The surface covered by this nanobody lay across the β-sheet of the small ribosomal subunit protein bS6m, a component of the mitochondrial ribosome, and ran onto a neighbouring stretch of short strands and loops. It offered a mixture of hydrophobic side chains, basic residues and exposed backbone.

The target sequence was: MPRYELALIVKAMQRPDTAAALRRTIEALMERGAVVRNLENLGEKNLPFRIFKHNQRHSRGGYFLVDFEAPPTLIPSMLDYLGRDIDVVRPTILKRQPVRTTAEECAGMGQPDYEAKFQSKRK

The starting nanobody was: EVQLVESGGGVVQPGGSLRLSCAASGFILEDYVMSWVRQAPGKGPEWVSSILDKYGITLYADSVKGRFTISRDNSKNTLYLQMNSLRPEDTALYYCAKELMGYGEIDYSSQGTLVTVSS

All structures here were predicted, and every verdict on binding was computed from the modelled interfaces rather than measured. Residues are numbered sequentially along each chain, not by an antibody scheme.

At the outset, the binder's framework residues Val37, Pro45 and Trp47 gathered around target Phe49. Binder Ser50, Glu99 and Gly102 converged on target Arg90, while CDR2 lay against target Leu79, Thr92 and Leu94. Each step made one or more swaps in the template, meaning the best binder up to that point.

The first step changed leucine 100 to aspartate and glutamate 105 to valine, and was predicted to be harmless. Binder Leu100 had rested against target Lys117, and Glu105 had grazed target Pro48 and Lys117. Neither replacement kept a lasting contact, which suggested that these peripheral touches counted for little, although opposing effects could have cancelled. The starting design remained the template.

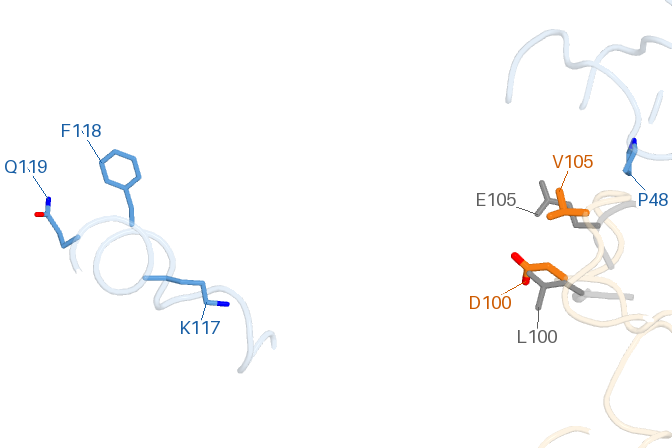
Leucine 100 to aspartate and glutamate 105 to valine, with old side chains in gray, new ones in orange, and target Pro48, Lys117, Phe118 and Gln119 in blue. Here and below, any dashes link polar atoms that lie close in one sampled model; the text goes by what most predictions agree on, which may be fewer bonds.

Next came tyrosine 103 to phenylalanine, and computed binding went up. The tyrosine had hydrogen-bonded to target Glu5 and lain among Ala7, Tyr63, Leu65, Tyr114 and Phe118. The phenylalanine kept target Ala7, Tyr63 and Leu65 but traded the rest for Leu8, Ile9, Leu42 and Phe64. With no hydroxyl needing a polar partner, the ring was apparently free to settle into a more hydrophobic patch of the sheet. This design became the template.

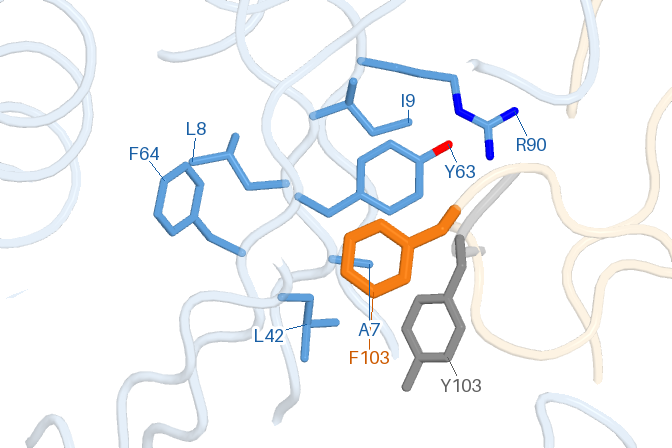
Tyrosine 103 to phenylalanine, among target Ala7, Leu8, Ile9, Leu42, Tyr63 and Phe64.

Changing phenylalanine 103 to valine was predicted to impair binding. Of that whole target patch, valine reached only Leu65, presumably because it was too short to fill the ring's place. Binder Ile106 picked up a contact with target Phe49, but this did not compensate, and Phe103 stayed.

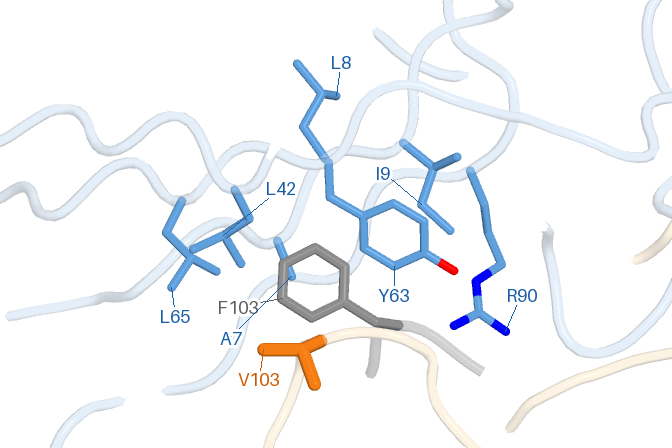
Phenylalanine 103 to valine, with target Ala7, Ile9, Leu42, Tyr63 and Leu65.

The following step paired methionine 101 to glycine with glutamate 105 to aspartate, and was predicted to be helpful. Binder Met101 had leaned on target Tyr114, whereas the glycine only brushed target Leu94. Either acid at position 105 made just a glancing contact with target Pro48. The contacts did not explain the gain. Glycine may have eased the conformation of CDR3, but neither swap was tested alone. Both entered the template.

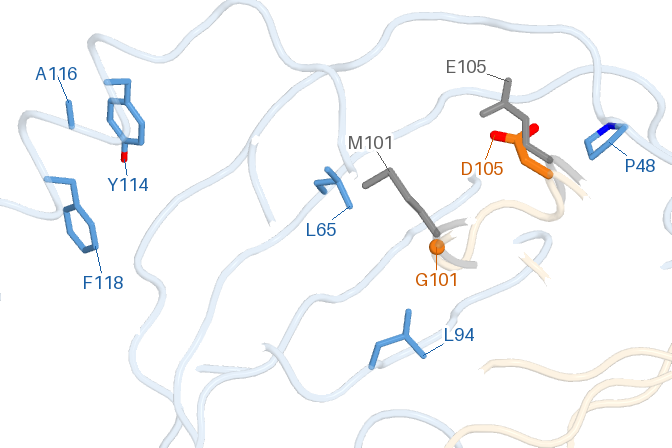
Methionine 101 to glycine and glutamate 105 to aspartate, with target Pro48, Leu94, Tyr114 and Phe118.

With the swap of glutamate 99 to methionine, computed binding went down sharply. The glutamate had formed a salt bridge with target Arg90, and the variant could no longer be placed on the target with confidence. Methionine has similar reach but no charge, so the missing carboxylate was the likely cause. The template kept Glu99.

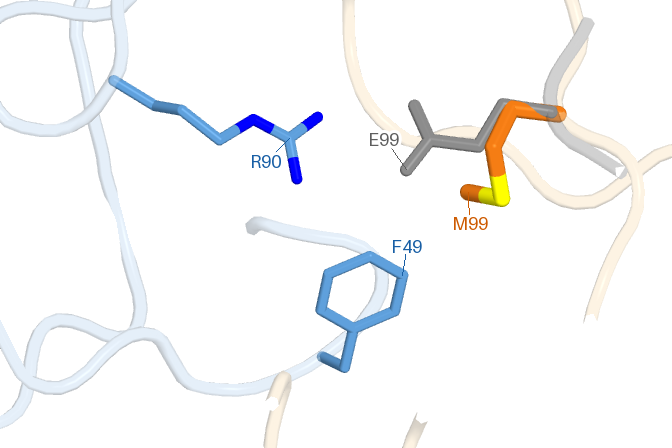
Glutamate 99 to methionine, beside target Phe49 and Arg90.

At the same position, glutamate 99 to arginine was predicted to be very harmful. Again no reliable binding mode emerged, so there were no new contacts to interpret. The swap removed the acidic partner of target Arg90 and would probably have set one positive charge against another. It was discarded.

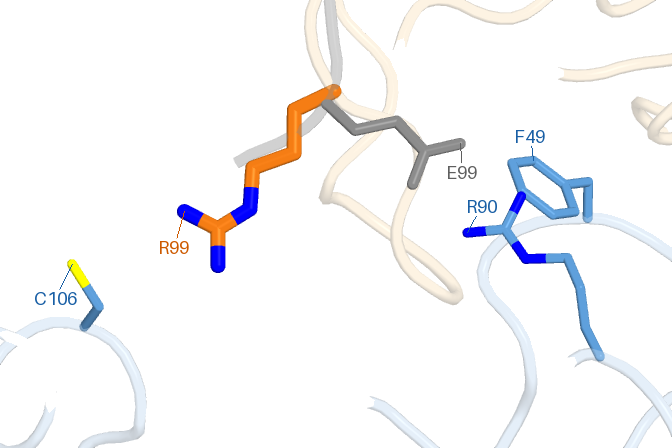
Glutamate 99 to arginine, with the variant laid onto the template's pose near target Phe49, Arg90 and Cys106.

Serine 50 to glutamate, made together with leucine 52 to arginine, was predicted to impair binding severely. The new contacts looked attractive. Binder Glu50 turned a hydrogen bond with target Arg90 into a salt bridge, and binder Arg52 kept the leucine's contacts with target Leu79 and Thr92 while hydrogen-bonding to the backbone of Pro91. However, binder Trp47 lost its contact with Arg90. Two long, charged side chains may have been costly to fit and strip of water, though the blame could not be divided between them. Neither was kept.

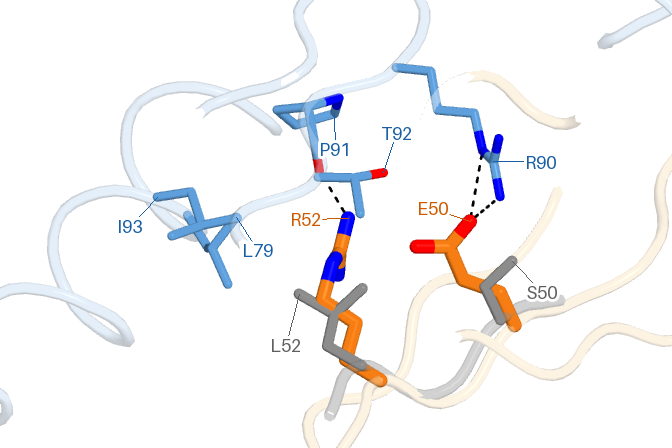
Serine 50 to glutamate and leucine 52 to arginine, facing target Leu79, Arg90, Pro91 and Thr92.

Further along CDR2, lysine 54 to serine was predicted to improve binding. The lysine had found no stable partner, whereas the serine hydrogen-bonded to the backbone of target Ile93. A short hydroxyl can reach a nearby strand with little loss of freedom, which plausibly outweighed the lost contact between binder Leu52 and target Leu79. Ser54 joined the template.

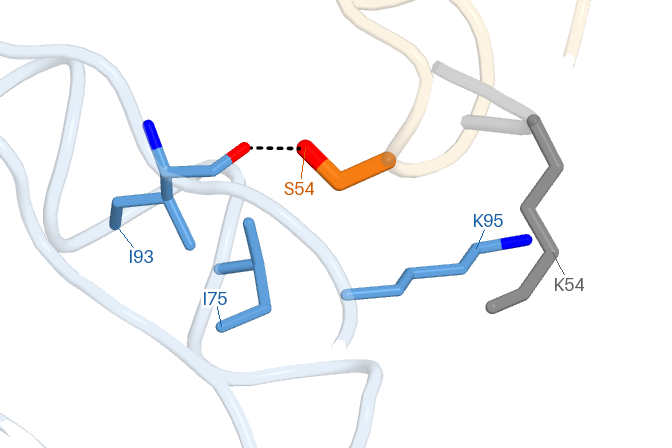
Lysine 54 to serine, with the old binder laid onto the new pose beside target Ile75, Ile93 and Lys95.

The neighbouring swap, aspartate 53 to valine, sent computed binding down. The aspartate had lain against target Leu94 and hydrogen-bonded to the backbone of Lys95, and valine did neither. Binder Ser54 also lost its bond to target Ile93, while binder Tyr55 gave up a hydrogen bond to target Tyr4 and a contact with Pro72 for new interactions with Ile93 and the Lys95 backbone. Asp53 therefore seemed to position the loop around it, and it was retained.

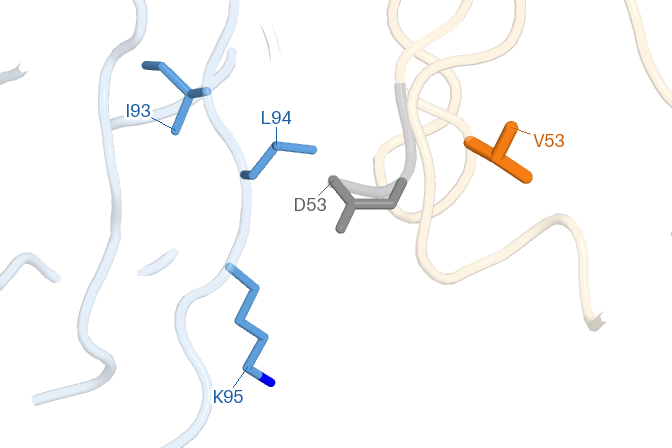
Aspartate 53 to valine, along target Ile93, Leu94 and Lys95.

Another step combined valine 33 to isoleucine with glycine 104 to alanine, and was predicted to be strongly harmful. The isoleucine met target Thr92 and Leu94 just as valine had, and the alanine pressed on target Pro48 and Phe49, which glycine had only skimmed. Meanwhile, binder Asp53 and Ser54 lost their hydrogen bonds to the target backbone. Added bulk at either site may have nudged CDR2 off its strand. The template was unchanged.

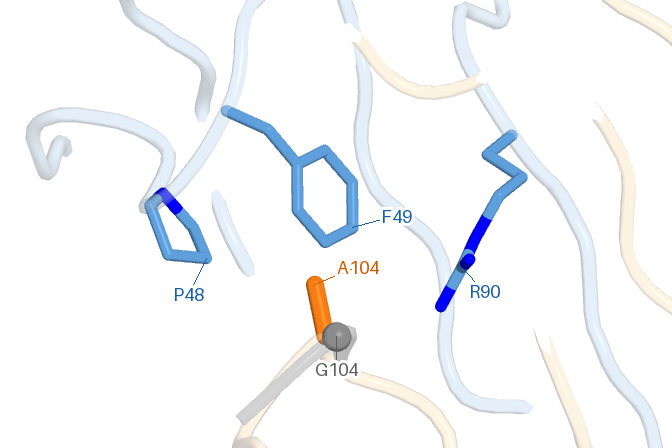
Glycine 104 to alanine, near target Pro48, Phe49 and Arg90.

Computed binding fell steeply on changing phenylalanine 103 to isoleucine. The ring had spanned the target patch around Ala7, Ile9, Leu42 and Tyr63, but the variant gave no trustworthy arrangement of the complex. Taken with the valine result, this suggested that hydrophobicity alone was insufficient and that a flat ring fitted where β-branched side chains did not. Phe103 remained.

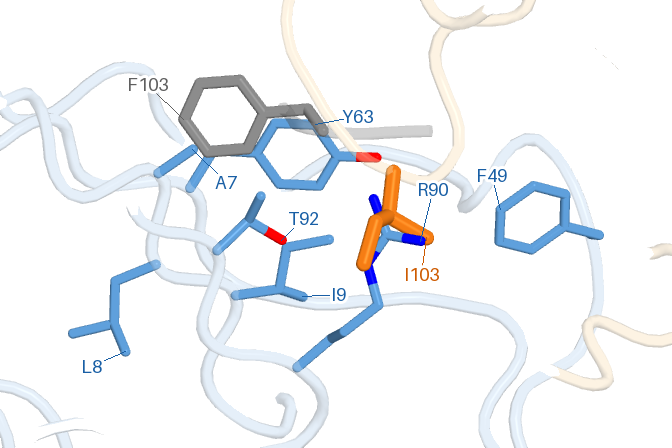
Phenylalanine 103 to isoleucine, with the variant laid onto the template's pose among target Ala7, Leu8, Ile9 and Tyr63.

Glycine 101 to leucine was predicted to be harmful. Where glycine had brushed target Leu94, leucine reached target Phe118, and binder Leu52 regained target Leu79. Yet the hydrogen bond from binder Ser54 to target Ile93 disappeared. The new hydrophobic contacts seemed to come at the price of a shifted fit, and the swap was dropped.

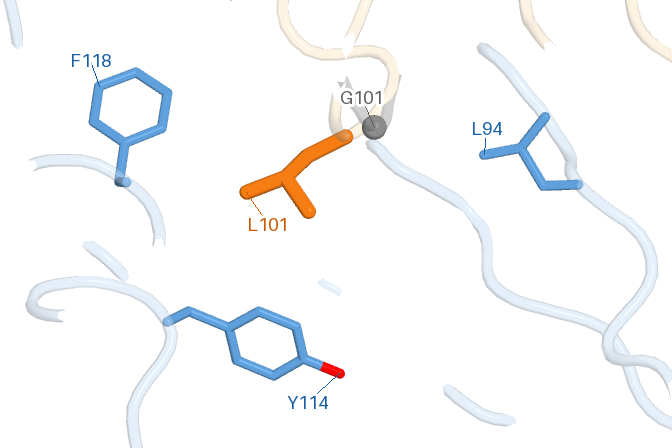
Glycine 101 to leucine, with target Leu94, Tyr114 and Phe118.

Swapping serine 35 to proline was predicted to impair binding greatly. The serine had made only marginal contact with target Arg90, proline had no regular partner, and binder Ser54 lost its bond to the target. So large an effect probably arose within the nanobody, since proline lacks the amide hydrogen that a β-strand uses to pair with its neighbour. Ser35 was kept.

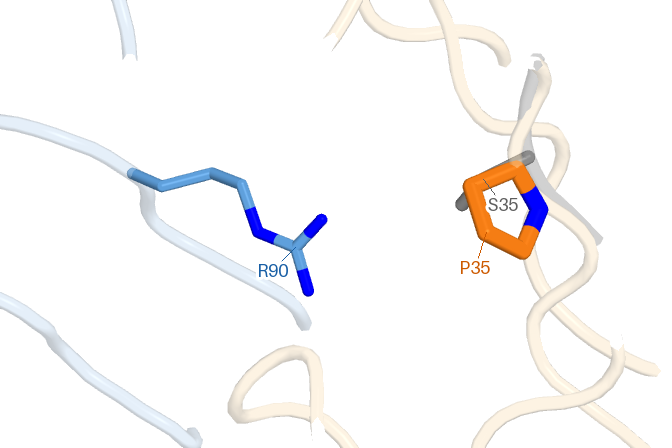
Serine 35 to proline, near target Arg90.

Serine 54 to histidine was then tried alongside glutamate 99 to alanine, and computed binding went far down. The pair removed the side chains that had bonded to the backbone of target Ile93 and to target Arg90, and the variant's placement was too uncertain to read. Losing Glu99 was a likely cause, given the earlier swaps there, but the histidine's share was unknown. Both were rejected.

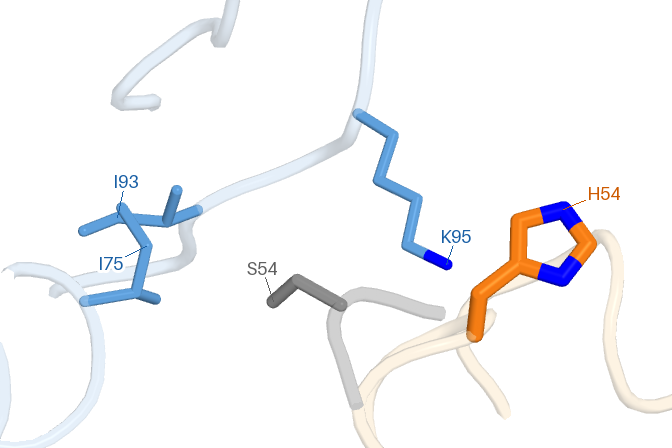
Serine 54 to histidine, with the variant laid onto the template's pose beside target Ile75, Ile93 and Lys95.

Within CDR3, glycine 102 to alanine was predicted to be very harmful. The glycine backbone had hydrogen-bonded to target Arg90 and Thr92. Alanine kept the Thr92 bond and added packing against Thr92 and Leu94, but the Arg90 bond was lost, as was that between binder Ser54 and target Ile93. The loop evidently ran too close to the sheet to take a methyl group comfortably, and the glycine stayed.

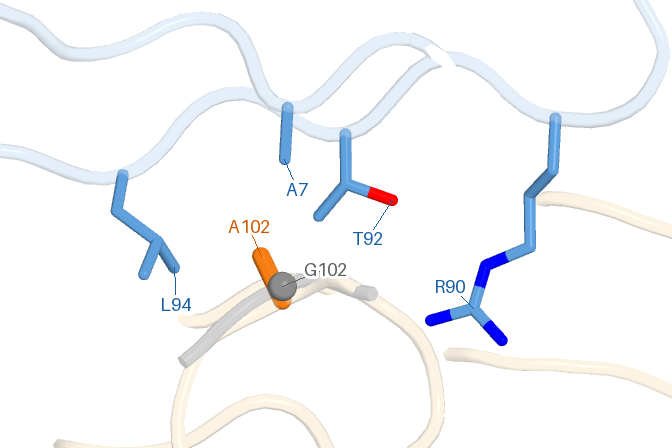
Glycine 102 to alanine, against target Ala7, Arg90, Thr92 and Leu94.

Changing isoleucine 57 to arginine lowered computed binding. Both side chains lay on the target's helical residues Ile75, Pro76 and Leu79. Binder Leu52 and Leu59 gained contacts with target Leu79 and Pro91, respectively, but binder Asp53 and Ser54 let go of the target strand. A long, charged residue probably suited this nonpolar surface less well than isoleucine, which remained in the template.

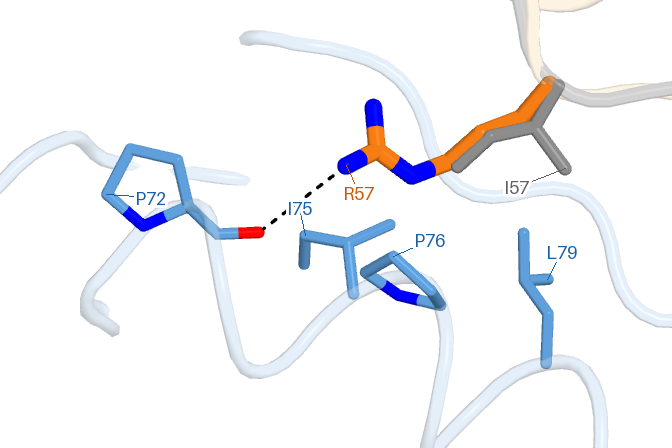
Isoleucine 57 to arginine, with target Pro72, Ile75, Pro76 and Leu79.

The swap of glycine 101 to serine was predicted to impair binding. Serine added only a faint touch on target Ala7 to the one on Leu94, and binder Ser54 again lost its hydrogen bond. Since a small polar residue and a large nonpolar one had both fared worse than glycine, the position seemed to favor backbone freedom or simply no side chain. Gly101 was retained.

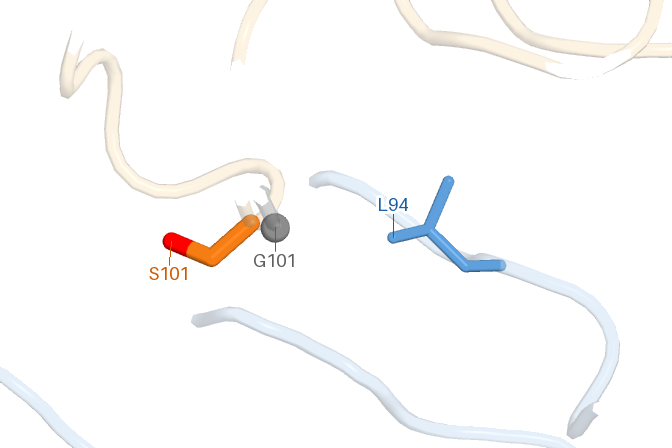
Glycine 101 to serine, near target Leu94.

With serine 54 to tyrosine, computed binding went down. The ring spread over target Tyr4, Ile93, Leu94 and Lys95, but the hydrogen bond to the Ile93 backbone was gone, and binder Tyr55 lost both its packing and its hydrogen bond with target Tyr4. The new ring appeared to compete with its neighbour for the same surface, and it was not adopted.

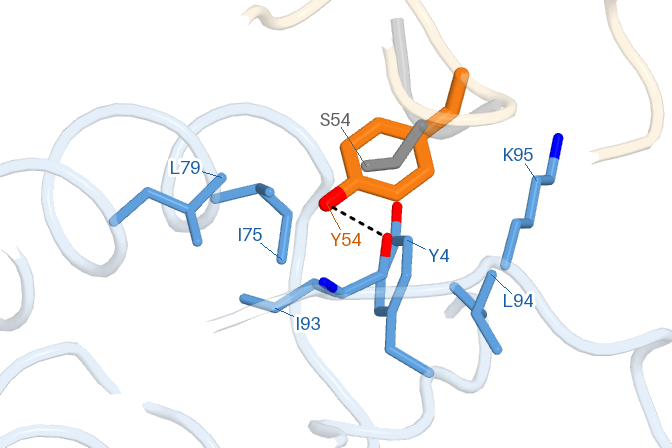
Serine 54 to tyrosine, with target Tyr4, Ile93, Leu94 and Lys95.

The best design overall carried lysine 54 to serine, methionine 101 to glycine, tyrosine 103 to phenylalanine and glutamate 105 to aspartate. Its computed binding was far above that of the starting nanobody, and its interface was modelled with confidence.

Its sequence was: EVQLVESGGGVVQPGGSLRLSCAASGFILEDYVMSWVRQAPGKGPEWVSSILDSYGITLYADSVKGRFTISRDNSKNTLYLQMNSLRPEDTALYYCAKELGGFGDIDYSSQGTLVTVSS

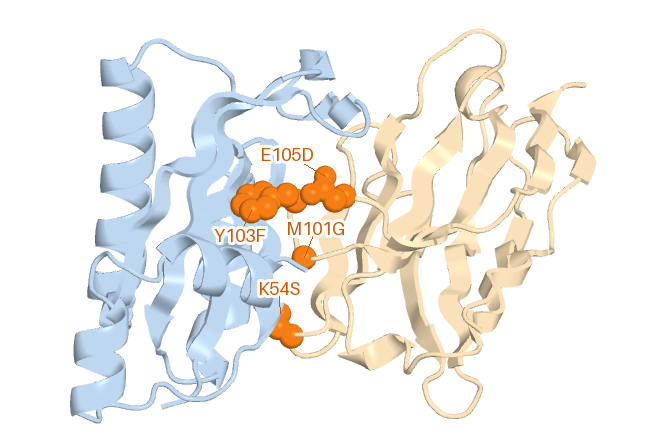
The whole final complex, with the target in pale blue, the binder in pale orange and the side chains that differ from the start as orange spheres.

For this target, the predictions favored phenylalanine at binder position 103, lying on the hydrophobic sheet around target Ala7, Ile9, Leu42 and Leu65. They also favored glutamate at 99 to pair with target Arg90, supported by binder Ser50 and the backbone of Gly102, with another glycine at 101. In CDR2 they preferred short polar residues, Asp53 and Ser54, bonded to the target backbone at Lys95 and Ile93, and nonpolar Ile57 on the target helix. The framework contacts around target Phe49, Arg50 and Phe52 persisted from start to finish but were never tested directly.

The predictions disfavored removing or reversing the charge at binder position 99, placing β-branched residues at 103, putting proline at 35, and adding side chains at 101 or 102. The paired charges at 50 and 52 and the paired enlargements at 33 and 104 also fared badly. Extra packing repeatedly failed to raise computed binding when it came with the loss of CDR2's hydrogen bonds to the target backbone.